A leucine at the end of an exposed strand is the landmark of this site on a DUF3737 family protein. It offers a binder both a backbone to hydrogen-bond with and a greasy side chain to lean against. Facing it is a minibinder of 68 residues.

Target sequence: MNGKYSFQYVENVEIKNSRLDTKDAFWHSKNVTVSDSIVKGEYLGWYSENLKLIRCKIIGTQPLCYAEGLFLEDCEMIDCDLSFEYSNVNASIKGSITSVKNPNGGHIIADSIEEIILDENQHADSSCVIEVRNK

Starting binder: PRRFYDEDDDLVLEFYDDDDPDDIYVTITYNKDKKRIRLDGSDDYVIVQQNEKNEIEVIVDGETYILN

Predicted complex (target, then binder):
Amino acid sequence: MNGKYSFQYVENVEIKNSRLDTKDAFWHSKNVTVSDSIVKGEYLGWYSENLKLIRCKIIGTQPLCYAEGLFLEDCEMIDCDLSFEYSNVNASIKGSITSVKNPNGGHIIADSIEEIILDENQHADSSCVIEVRNK
Amino acid sequence: PRRFYDEDDDLVLEFYDDDDPDDIYVTITYNKDKKRIRLDGSDDYVIVQQNEKNEIEVIVDGETYILN
Repeated sequence: MNGKYSFQYVENVEIKNSRLDTKDAFWHSKNVTVSDSIVKGEYLGWYSENLKLIRCKIIGTQPLCYAEGLFLEDCEMIDCDLSFEYSNVNASIKGSITSVKNPNGGHIIADSIEEIILDENQHADSSCVIEVRNK
Repeated sequence: PRRFYDEDDDLVLEFYDDDDPDDIYVTITYNKDKKRIRLDGSDDYVIVQQNEKNEIEVIVDGETYILN
């Protein structure tokens, strides 16, 4: 399905082998798994709980902010600046991330990250480990 | 590593092969005013995290360096 569905407030949904091109996808979603898919659009996944992205290509600015229980496995992140802001995330990313900003916690692994921003707006208990493999 | 401030007042850490100081394998650049860390490297792991004092630590080759 390619189109205009942003899947806001959805719960317990699986999406596979799909192409999504919409802004604000999966806002406030709960327990959504997206696999083997292309997800294009700004502001992906804000306020999501337990969003899982498996072998997805993610395209767009400010993705995956304000998320809890966020999990990414073998994803690509293209044009994804200011990613993961205020999120608790465990991610393995193939290739480069344009930038990561103020993640709350978890572990982000990527082959490269062009910029990391950890400024005074971080939450006081922020504890994210950012690991760059430099492949 | 070499540790210095560049023309833009960014803190620079250059990690190089002991046998060849021109063979740089990781460069870490930190702008304290913008709180921006830039990573440029080829063949080694870099870990970026914060300690209990909210100081930014980078770990390269098992050694910890504070960005300040």

None of these binders has been made or tested, so every structure and every effect on binding is a prediction.

At the start, the binder's fourth strand pairs with the target through backbone hydrogen bonds, from K35 to that leucine, L118, and from I37 to I116. Its fifth strand does likewise, from V46 to target V132 and from V48 to target I130. A script chooses the edits, and each mutant is built on the running best, which changes only when a mutant beats it.

The first edit, Q to L at position 49, appears highly detrimental to predicted binding. Binder Q49, on the fifth strand, only grazes target C128 and V129, yet with leucine there the binder cannot be placed reliably on the target. Such faint contacts do not explain the loss.

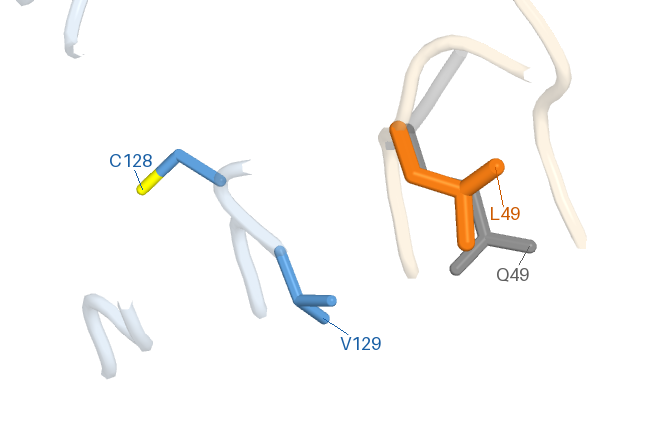
Q to L at position 49 beside target C128 and V129, with the old side chain in gray, the new one in orange and target residues in blue. Throughout, dashed lines are the polar contacts of just the one model drawn; the text counts only contacts that most of the models share.

With the running best as the baseline, combining G to T at position 41, S to F at position 42 and D to W at position 43 sharply lowers predicted affinity. The original residues, running from the fourth strand into a loop, just brush target N134, and the mutant has no dependable bound structure. The loop may need small or polar residues to turn, but no single edit can be blamed.

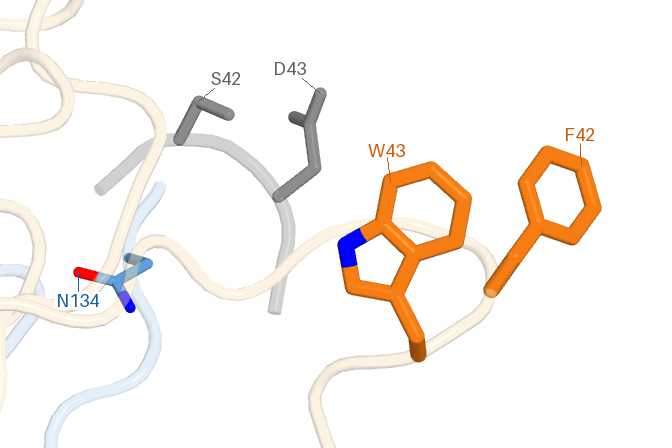
S to F at position 42 and D to W at position 43, overlaid on the earlier pose near target N134.

Judged against the running best, K to V at position 35 confers greatly diminished binding in the model. Binder K35 bonds to the backbone of target L118 and rests against D119, while the valine mutant finds no convincing fit. Valine branches close to the backbone and may restrict the shape this end of the strand needs.

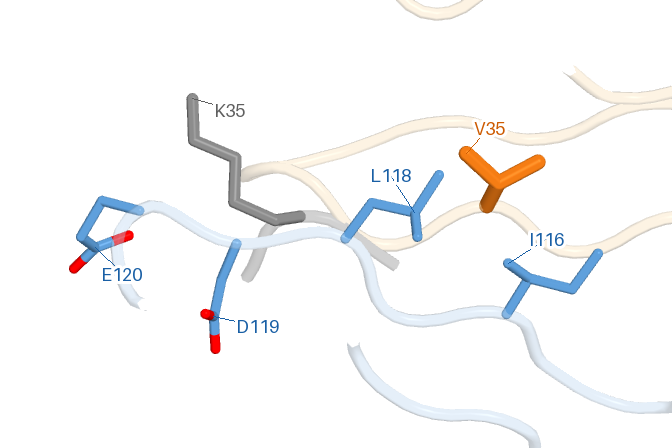
K to V at position 35, overlaid on the earlier pose with target I116, L118, D119 and E120.

In terms of computed binding, the trio of R to A at position 36, R to F at position 38 and V to A at position 46 is a long step backward. Both binder arginines form salt bridges with target E115, and binder V46 pairs with target V132. After the edits, the binder's placement is uncertain. Removing both positive partners of E115 is a plausible cause, though the new ring or the trimmed valine could also matter.

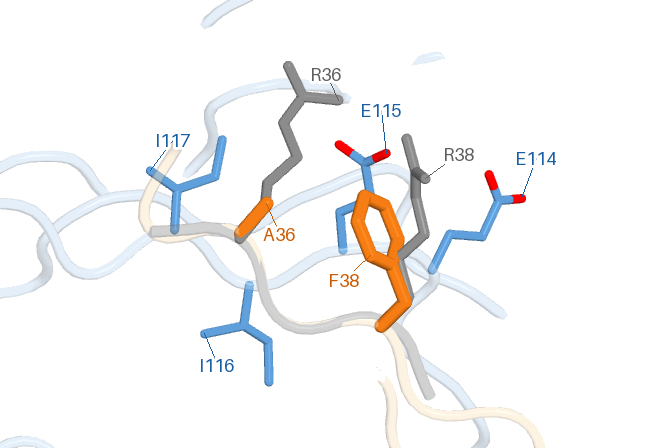
R to F at position 38 and R to A at position 36, overlaid on the earlier pose along target E114 to I117.

D to S at position 44, in the loop between the binder's fourth and fifth strands, is predicted to favor binding strongly. The aspartate reaches target N134 through its backbone. Serine also hydrogen-bonds to N134, and neighboring binder D43 gains a bond between its backbone and that of N134. A small neutral residue may let the loop settle better than adjacent negative charges do. This mutant becomes the running best.

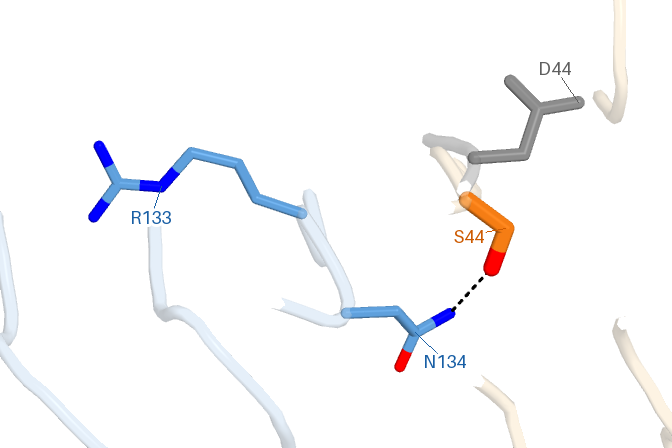
D to S at position 44, with target R133 and N134.

The calculations indicate that I to F at position 56 heavily disfavors complex formation. Binder I56 reaches from the sixth strand to nestle against target L118, and with phenylalanine no trustworthy complex emerges. The ring is also hydrophobic, so its shape or size is the likelier problem.

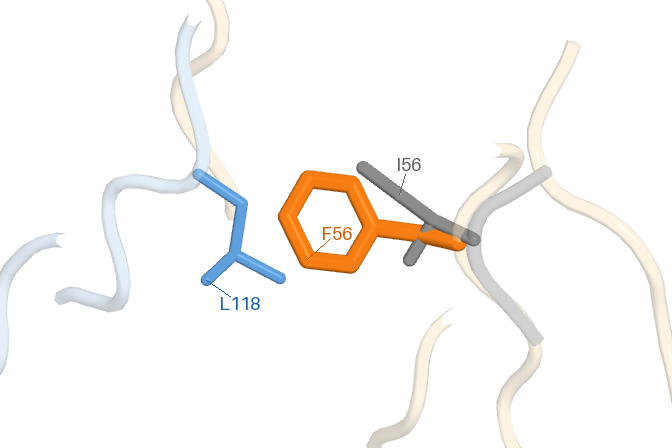
I to F at position 56, overlaid on the earlier pose beside target L118.

I to M at position 56 appears severely detrimental to modelled binding. The isoleucine's contact with target L118 again gives way to an unresolved complex. Since a flexible chain fares as poorly as a rigid ring, this spot seems to need isoleucine's compact, branched shape.

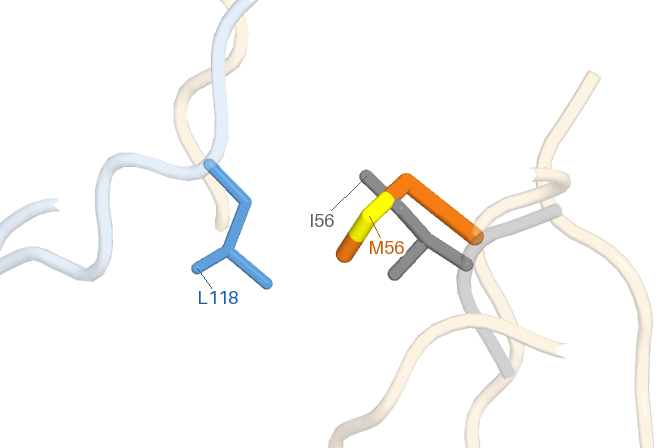
I to M at position 56, beside target L118.

Relative to the running best, R to W at position 36 greatly lowers expected affinity. Binder R36 lies against target E115, whereas the tryptophan mutant cannot be positioned with confidence. A bulky, uncharged ring is probably a poor neighbor for that glutamate.

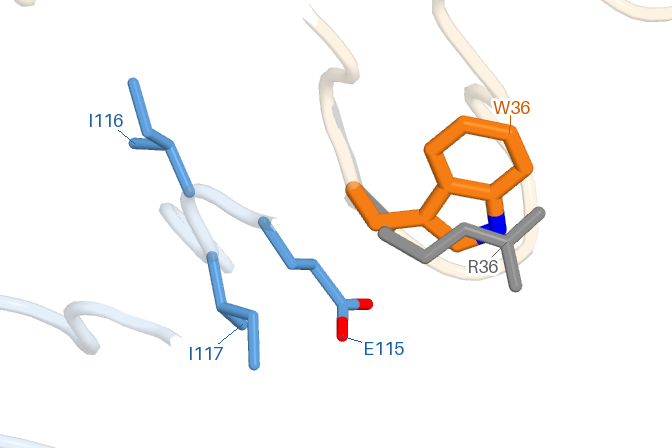
R to W at position 36, with target E115, I116 and I117.

I to R at position 47 confers essentially no change in predicted binding. Binder I47 skims target V129, I130 and E131. Arginine settles against V129, while binder S44 loses its hydrogen bond to target N134. These changes may cancel, or neither may count for much, and the running best keeps isoleucine.

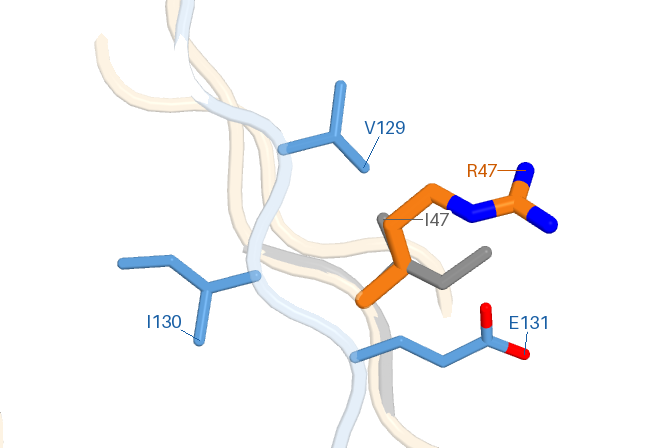
I to R at position 47, with target V129, I130 and E131.

For computed binding, Q to R at position 50 is an improvement over the running best. Binder Q50, on the fifth strand, touches target L118 and hydrogen-bonds to Q122. Arginine keeps the bond to Q122 and trades the packing for a hydrogen bond to the L118 backbone. Its longer reach and donor-rich tip seem well suited to bridging the two. The edit is carried forward alongside S44.

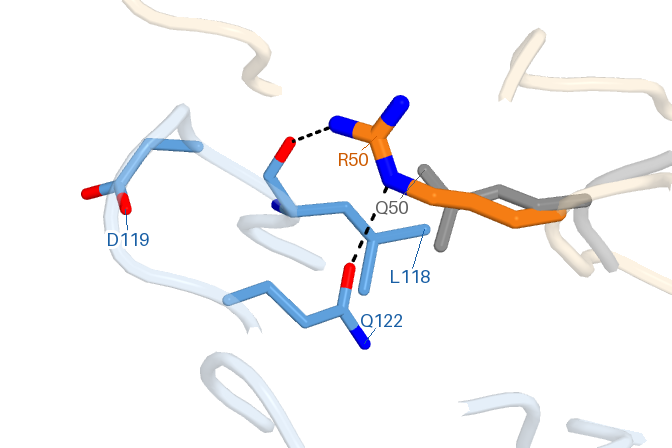
Q to R at position 50, with target L118, D119 and Q122.

R to K at position 38, on the binder's fourth strand, has a roughly neutral influence on modelled binding. Lysine still lies against target E115 but lacks arginine's salt bridge to it. That bridge may be dispensable, perhaps because binder R36 remains nearby. The edit is not kept.

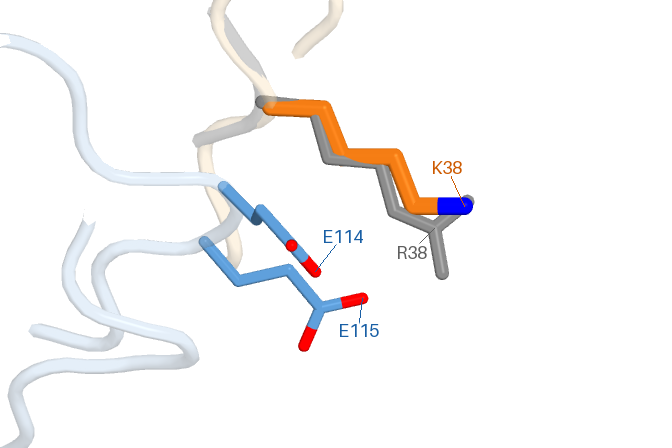
R to K at position 38, with target E114 and E115.

By calculation, I to M at position 37 disfavors complex formation. Methionine preserves the backbone bond to target I116 but loses isoleucine's packing against it. Binder K35 also slips off the side of target L118, although binder S44 gains a backbone bond to target N134. Side chains that branch near the backbone tend to favor strands, so unbranched methionine may support this one less well.

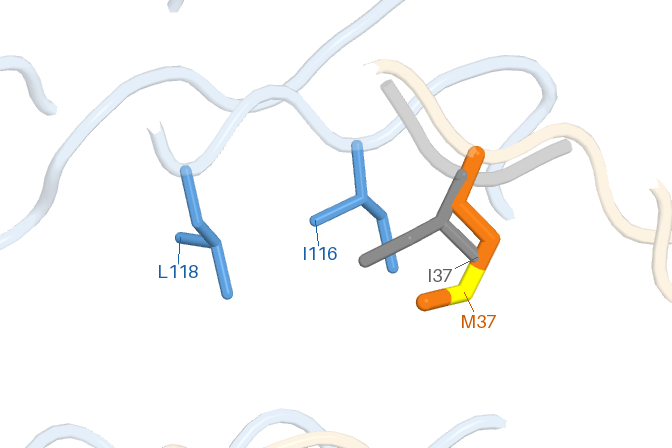
I to M at position 37, with target I116 and L118.

R to Q at position 36 appears detrimental to predicted binding. In the running best, R36 lies across target E115 and I117. Glutamine stays against E115 and hydrogen-bonds to it, but gives up I117. Taken with the tryptophan result, this suggests that a long, positive side chain suits the position.

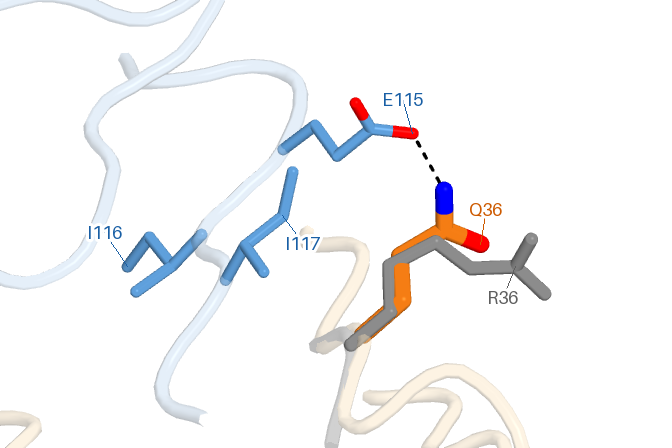
R to Q at position 36, with target E115, I116 and I117.

With the running best as the baseline, K to G at position 35 raises computed affinity. Lysine here rests on target L118, D119 and E120. Glycine retains only the backbone bond to L118, and binder R36 loses its contact with target I117, so the contacts alone do not explain the gain. Glycine can adopt backbone angles that are awkward for lysine and harder still for valine, which would fit both edits at this position. G35 joins the running best.

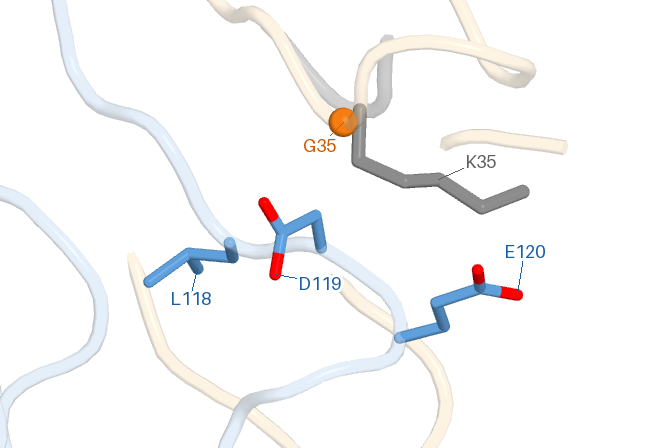
K to G at position 35, with target L118, D119 and E120.

Judged against that design, R to S at position 38 confers no appreciable change in expected binding. The salt bridge to target E115 disappears, and serine scarcely reaches target E114. As with lysine, the bridge seems to add little while binder R36 is present. The running best retains R38.

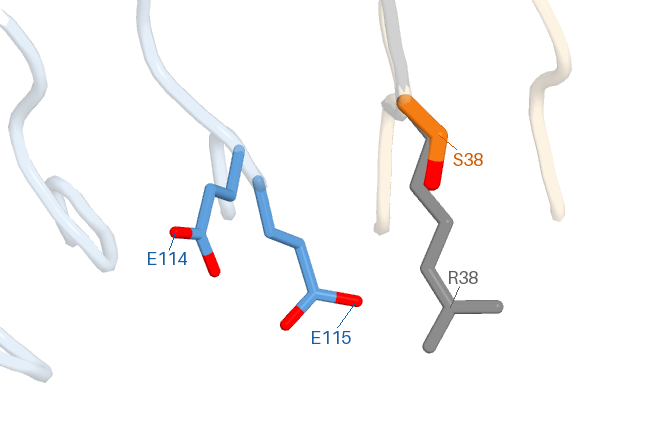
R to S at position 38, with target E114 and E115.

Together, T to I at position 29, I to V at position 37 and Y to S at position 45 are a step forward in predicted binding. Position 29, on the binder's third strand, has no lasting target contact before or after. V37 keeps the backbone bond to target I116 but sheds isoleucine's packing against I116 and L118. Binder Y45 leans on target E131 and R133, whereas serine only grazes that stretch, and binder I47 now rests on E131.

With less packing at the edited positions, the gain may come from within the binder, where isoleucine and valine both suit strands. No edit can be credited alone, and all three are carried forward.

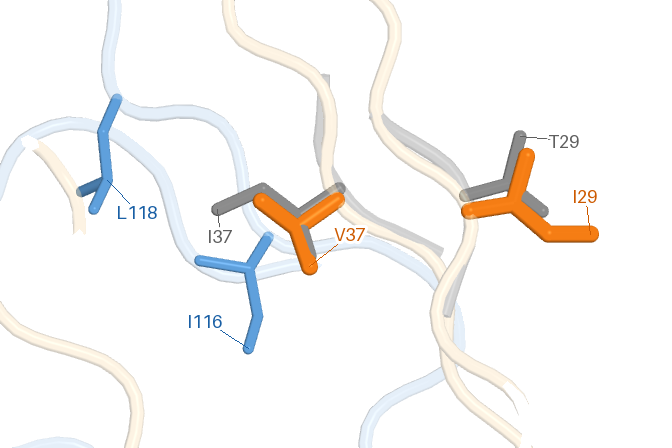
I to V at position 37 and T to I at position 29, with target I116 and L118.

S to H at position 42, in the binder's loop, disfavors binding in the model. Serine hardly meets target N134, while histidine hydrogen-bonds to the backbone of target D111 and presses on V132 and K135. Binder S45 also gains contact with target R133. However, binder D43 swaps its backbone-to-backbone bond with N134 for a different hydrogen bond, S44 loses its bond to N134, and R38 loses its salt bridge to target E115. A large residue here may pull the loop out of position, which would also fit the earlier mutant containing F42. The edit is dropped.

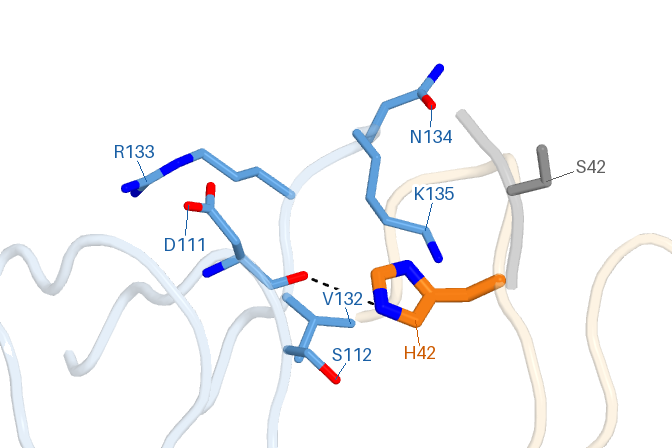
S to H at position 42, with target D111, S112 and V132 to K135.

The best design overall carries I29, G35, V37, S44, S45 and R50. Its predicted binding is far better than the starting binder's, and its interface is modelled with confidence.

Final binder: PRRFYDEDDDLVLEFYDDDDPDDIYVTIIYNKDKGRVRLDGSDSSVIVQRNEKNEIEVIVDGETYILN

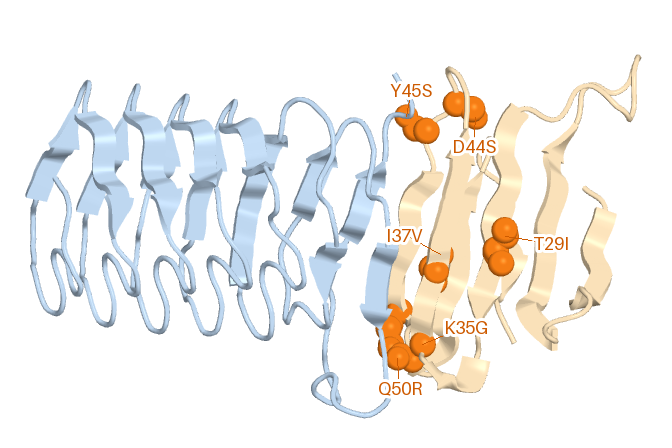
The whole final complex, with the target in pale blue, the binder in pale orange and side chains that differ from the start as orange spheres.

What the predictions favor against this target is a binder that pairs backbone to backbone: positions 35 and 37 with target L118 and I116, positions 46 and 48 with target V132 and I130, and position 43 with target N134. Glycine suits position 35, a branched isoleucine or valine suits 37, and serine suits 44. Around that framework, they favor arginine at 36 beside target E115, arginine at 50 between target Q122 and the L118 backbone, and isoleucine at 56 against L118. Binder L39 and V48 add hydrophobic contact with target V132 and I116, though neither is varied here. Position 38 tolerates lysine or serine, and 47 tolerates arginine.

The predictions argue against valine at 35, tryptophan or glutamine at 36, methionine at 37, bulky residues at 42, leucine at 49, and phenylalanine or methionine at 56. They also caution against extra side-chain contact that comes at the expense of backbone pairing.